Client: The target is a DUF3244 domain-containing protein from Pararhodonellum marinum: MKTLFTFLFAVGFAFMTLANPSNTSLMEASKVEAKDQKVKVRFQEGAGKLMIKIMSSNGKLLHSQRLHVKDALVVPFDLSELPEGEYQVQIENEEEIATYYVASKAPQPAQLPLMAYGKTIDDQTINLLVVGLEEPGVTVNIRTQNGKLVHKDQVEQAEGFSKNYVLKNMKADEVYLELVDTNGRRKNIYF

The starting minibinder has 64 residues: DDDDVKERQNRIFAELALEFVKEAKKDGLKDDPEFREIYQALLYQLKLRGMEEAREKLKELAAE

Where do they meet?

Consultant: The binder's first two helices lie against target strands and loops. The target offers hydrophobic Met115, Tyr117, Leu129 and Val131, bordered by charged Lys119, Glu159 and Lys187. Every residue I number above 100 is the target's; the rest are the binder's. All structures and binding effects here come from computation, not measurement.

Client: Can glutamate in place of Gln9, serine in place of Leu16, tyrosine in place of Phe20 and methionine in place of Ile38 be regarded as beneficial?

Consultant: No, they are predicted to be detrimental, and no reliable pose emerges. Serine probably cannot reproduce Leu16's packing on Leu129, Val131 and Phe161, and Glu9 may repel Glu159. The starting design remains the incumbent, our best so far.

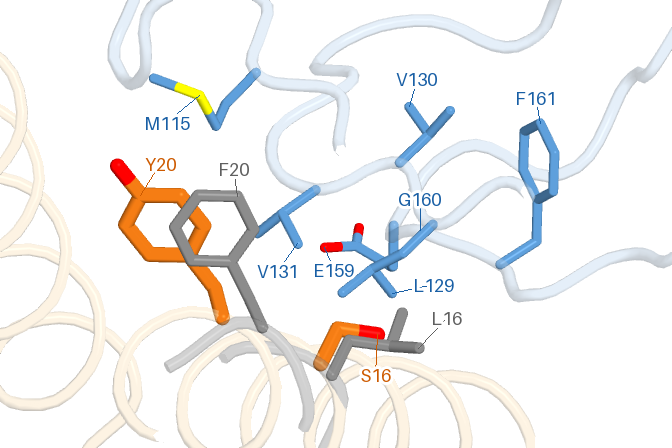
Serine in place of Leu16 and tyrosine in place of Phe20 near Leu129 and Val131, with old side chains gray, new ones orange and target residues blue. Dashes in these pictures mark polar contacts in a single prediction; a bond that most other predictions lack is treated as absent in the text.

Client: Were the binder to carry arginine in place of Gln9 and phenylalanine in place of Ala24, how would it fare?

Consultant: Likely better than the incumbent, so both mutations stay. In helix 1, Arg9 adds a salt bridge where glutamine only rested against Glu159, and Phe24 packs against Tyr117, which alanine hardly reached. Either could explain the gain.

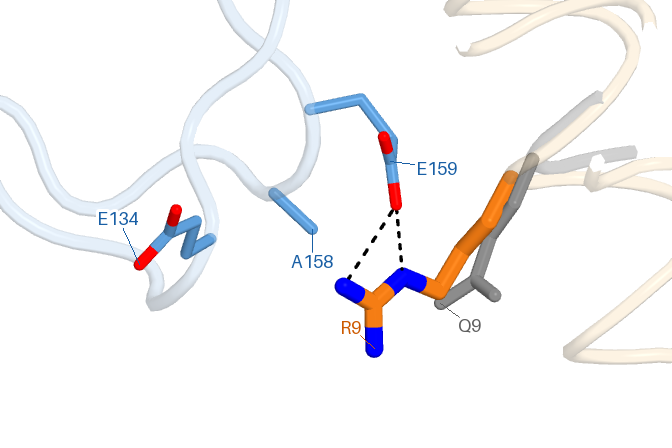
Arginine in place of Gln9, with the target's Glu134, Ala158 and Glu159.

Client: With aspartate in place of Glu19 and asparagine in place of Arg49, would it lose grip?

Consultant: Yes, its predicted grip loosens. The shorter Asp19 only grazes Leu129, and neutral Asn49, in helix 2, gives up the incumbent's salt bridge from that position to Glu159. New contacts between Tyr44 and Gln108 apparently don't compensate.

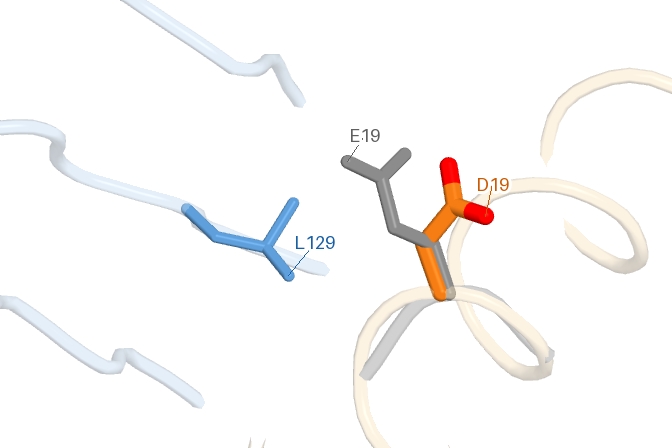
Aspartate in place of Glu19 near Leu129, with the old binder laid onto the new pose.

Client: Would it bind better or worse with isoleucine in place of Leu16 and histidine in place of Arg49?

Consultant: Far worse in the prediction, with no dependable pose. Isoleucine branches nearer the backbone and may fit poorly against Val131, Gly160 and Phe161. Histidine, short and mostly neutral, is an unlikely partner for Glu159.

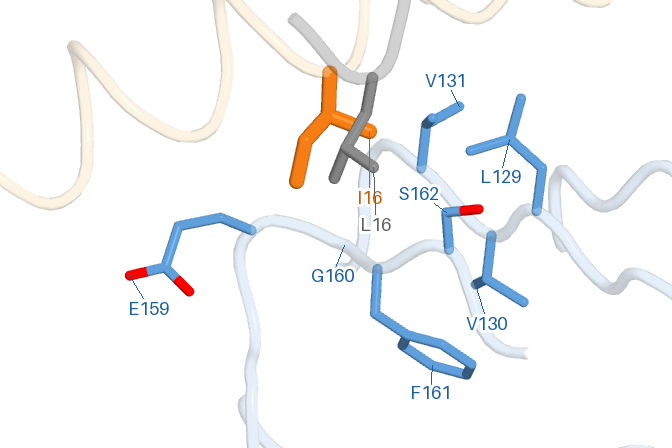
Isoleucine in place of Leu16, with Val131, Gly160 and Phe161.

Client: Predict the consequence of aspartate in place of Glu19 and alanine in place of Lys26.

Consultant: Probably weaker engagement. Lys26 only brushed Lys119, so alanine forfeits little contact. Asp19 again slips back from Leu129, which suggests that length matters there, though this trial doesn't isolate it.

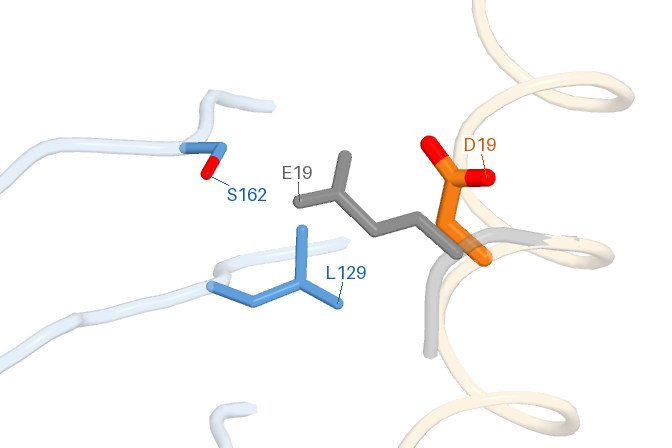
Aspartate in place of Glu19, with Leu129 and Ser162.

Client: Are tyrosine in place of Leu16 and leucine in place of Asp27 beneficial?

Consultant: No, they are computed to be highly detrimental. Tyr16 reaches Leu129 and Ser162 but leaves Val131. Leu27 lies against Tyr117, yet cannot keep aspartate's hydrogen bond to it or the salt bridge to Lys119. Leu29 and Glu37 also lose their packing.

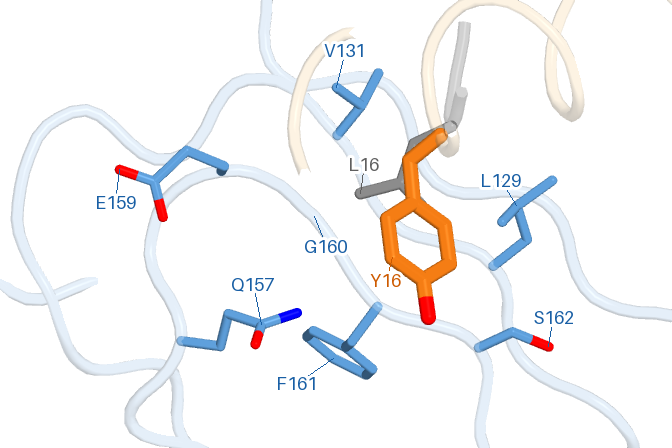
Tyrosine in place of Leu16, with Leu129, Val131, Phe161 and Ser162.

Client: How would a binder with lysine in place of Glu19 and tyrosine in place of Ile38 fare?

Consultant: Likely better, and it becomes the incumbent. Lysine is long enough to stay on Leu129. In helix 2, Tyr38 keeps isoleucine's contact with Met115, adds Pro113, and hydrogen-bonds to Lys187 and the Leu114 backbone. A ring with a polar tip seems suited to this mixed surface, although Lys19 may contribute too.

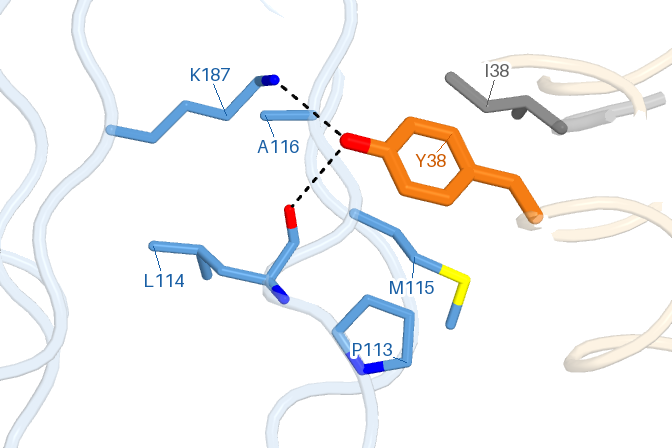
Tyrosine in place of Ile38, with Pro113, Leu114, Met115 and Lys187.

Client: Would lysine in place of Phe20, valine in place of Phe24 and histidine in place of Arg49 cost it grip?

Consultant: Yes, its modelled grip loosens greatly, and the pose is uncertain. Phe20 covers the hydrophobic patch of Met115, Tyr117, Leu129 and Val131, where burying a charge is probably costly. The other mutations endanger packing on Tyr117 and the bridge to Glu159.

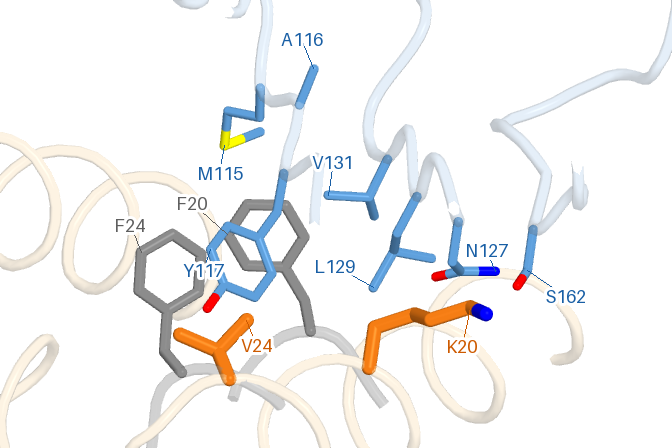
Lysine in place of Phe20 and valine in place of Phe24 near Tyr117 and Leu129, with the variant laid onto the earlier pose.

Client: Is binding better or worse with phenylalanine in place of Tyr38 and lysine in place of Gln45?

Consultant: Much worse, by prediction. Phe38 packs on Met115 and Val131, but without the hydroxyl, the hydrogen bonds to Leu114 and Lys187 disappear. Lys45 trades packing on Leu112 for a salt bridge to Glu134. Either mutation may be responsible, and the new bridge doesn't rescue the pair.

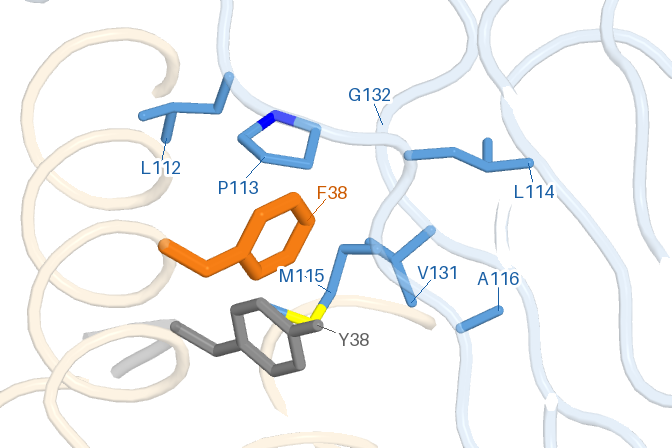
Phenylalanine in place of Tyr38, with Leu114, Met115 and Val131.

Client: Predict the effect of isoleucine in place of Arg9, valine in place of Phe24, asparagine in place of Glu34 and valine in place of Leu42.

Consultant: Probably far weaker engagement, without a trustworthy pose. The charges that paired with Glu159 and Lys187 are gone, and the side chains covering Tyr117, Met115 and Val131 shrink. I can't single out a cause.

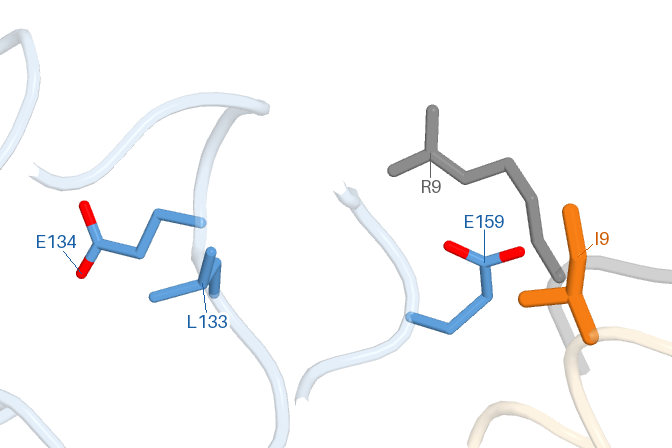
Isoleucine in place of Arg9, with Leu133, Glu134 and Glu159.

Client: Can alanine in place of Leu16 and valine in place of Tyr38 be considered beneficial?

Consultant: No, the predicted harm is large. Ala16 still meets Val131 and Gly160 but misses Phe161. Val38 keeps only Met115, with no hydrogen bonds, and Arg49's salt bridge also goes. The smaller side chains probably leave the interface underfilled.

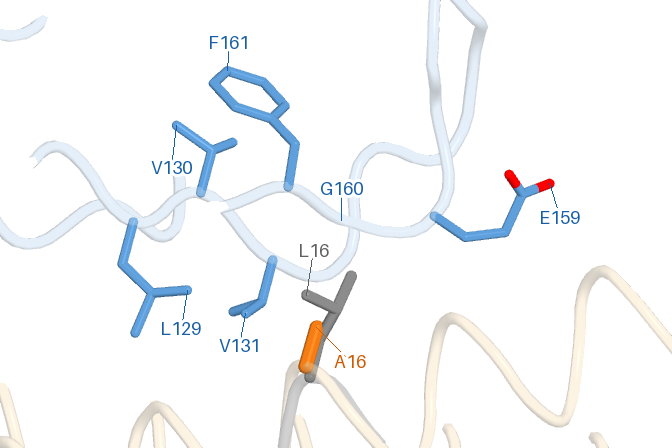
Alanine in place of Leu16, with Val131, Gly160 and Phe161.

Client: Were it to carry isoleucine in place of Asp27 and aspartate in place of Arg49, how would it compare?

Consultant: Likely far worse than the incumbent. Neither new residue holds a lasting contact, so the links to Tyr117, Lys119 and Glu159 from these positions vanish. Packing by Phe20, Leu29 and Leu42 also erodes, suggesting that the polar links help seat the hydrophobic core of the interface.

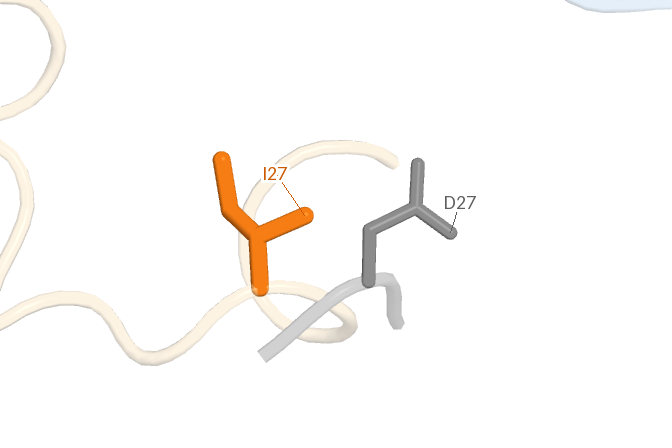
Isoleucine in place of Asp27, with the old binder laid onto the new pose and no target residue close enough to draw.

Client: Would it lose grip with leucine in place of Arg9 and valine in place of Ala41?

Consultant: No, its predicted grip stays about the same, and the incumbent stands. Leu9 still lies against Glu159 without a salt bridge, so that bridge seems dispensable here. Val41 meets Pro113 and Met115 just as alanine does.

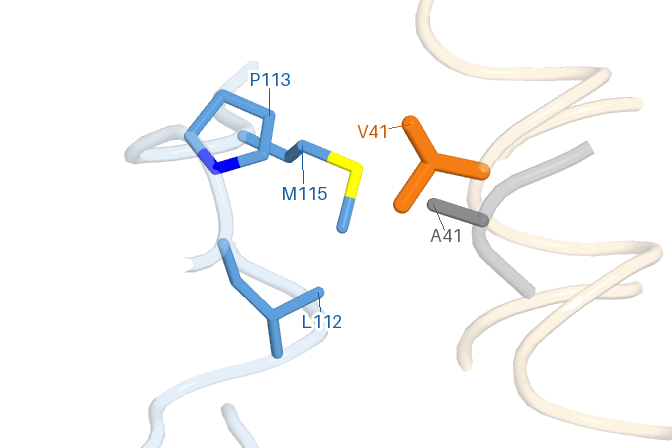
Valine in place of Ala41, with Leu112, Pro113 and Met115.

Client: Would it bind better or worse with isoleucine in place of Phe20, arginine in place of Glu23 and arginine in place of Leu48?

Consultant: Better, as modelled, and all three carry forward. Ile20 keeps most of phenylalanine's hydrophobic contacts. Arg23 gives up the bridge to Lys119 but stretches over Tyr117 and Leu129 and hydrogen-bonds to Asn127. Tyr38 gains a hydrogen bond to the Ala116 backbone. Leu48 had no stable contact, and Arg48 lands near the like-charged Lys105, which doesn't explain a gain.

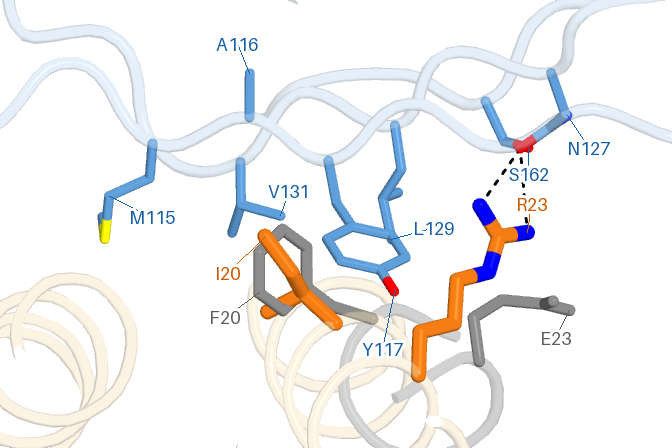
Isoleucine in place of Phe20 and arginine in place of Glu23, with Tyr117, Asn127 and Leu129.

Client: Predict the consequence of tryptophan in place of Lys19 and valine in place of Asp27.

Consultant: Probably much weaker engagement, and no pose is convincing. Tryptophan may be too bulky beside Leu129, while valine cannot supply aspartate's polar bonds to Tyr117 and Lys119.

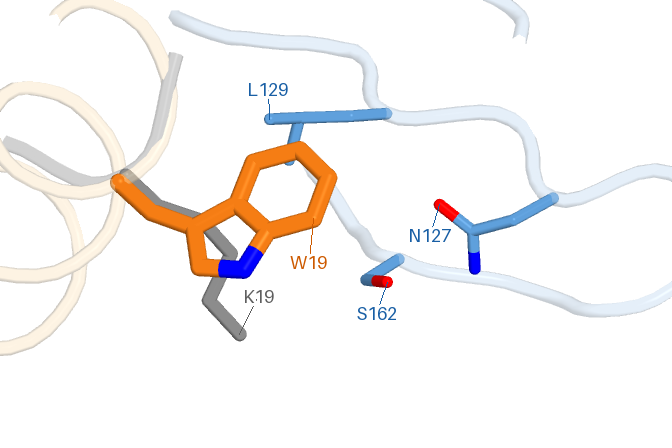
Tryptophan in place of Lys19 near Asn127, Leu129 and Ser162, with the variant laid onto the earlier pose.

Client: Can arginine in place of Ile12, arginine in place of Tyr44, glutamate in place of Gln45 and isoleucine in place of Leu61 be regarded as beneficial?

Consultant: Yes, they are predicted to be beneficial and are kept. Arg12 retains isoleucine's packing on Glu159 and adds hydrogen bonds to Gln157 and the Gly160 backbone, plausibly the source of the gain. Arg44 surrenders most of tyrosine's packing along Ala106 to Leu112. Glu45 stays on Leu112, and position 61, in helix 3, remains out of contact.

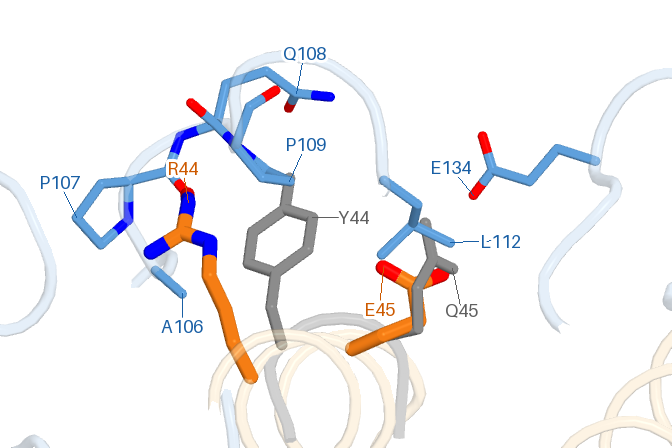
Arginine in place of Tyr44 and glutamate in place of Gln45, with Gln108, Pro109 and Leu112.

Client: Which design is best overall?

Consultant: That one, predicted to bind far better than the start, with a confidently modelled interface: DDDDVKERRNRRFAELALKIVKRFKKDGLKDDPEFREYYQALLRELKRRGMEEAREKLKEIAAE

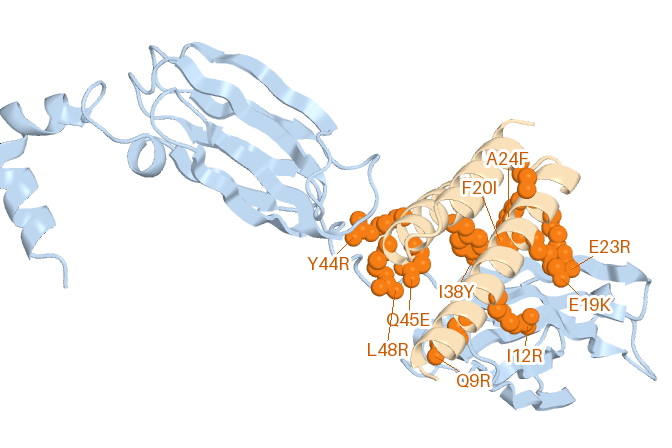
The final complex, with the target pale blue, the binder pale orange and side chains that differ from the start as orange spheres.

Client: What does this target want from a binder?

Consultant: The predictions favor a hydrophobic center: leucine at 16 against Val131 and Phe161, isoleucine or phenylalanine at 20, and phenylalanine at 24 on Tyr117. Around it they favor aspartate at 27 for Tyr117 and Lys119, tyrosine at 38 for packing and hydrogen bonds, long side chains at 19 and 23 over Leu129, and arginines at 12 and 49 near Glu159. Position 9 accepts arginine or leucine.

Mutations always came in groups, so individual credit is inferred. Still, the predictions argue against replacing Leu16 or Arg49, putting a hydrophobic residue at 27 or a charge at 20, using aspartate or tryptophan at 19, and dropping the hydroxyl at 38.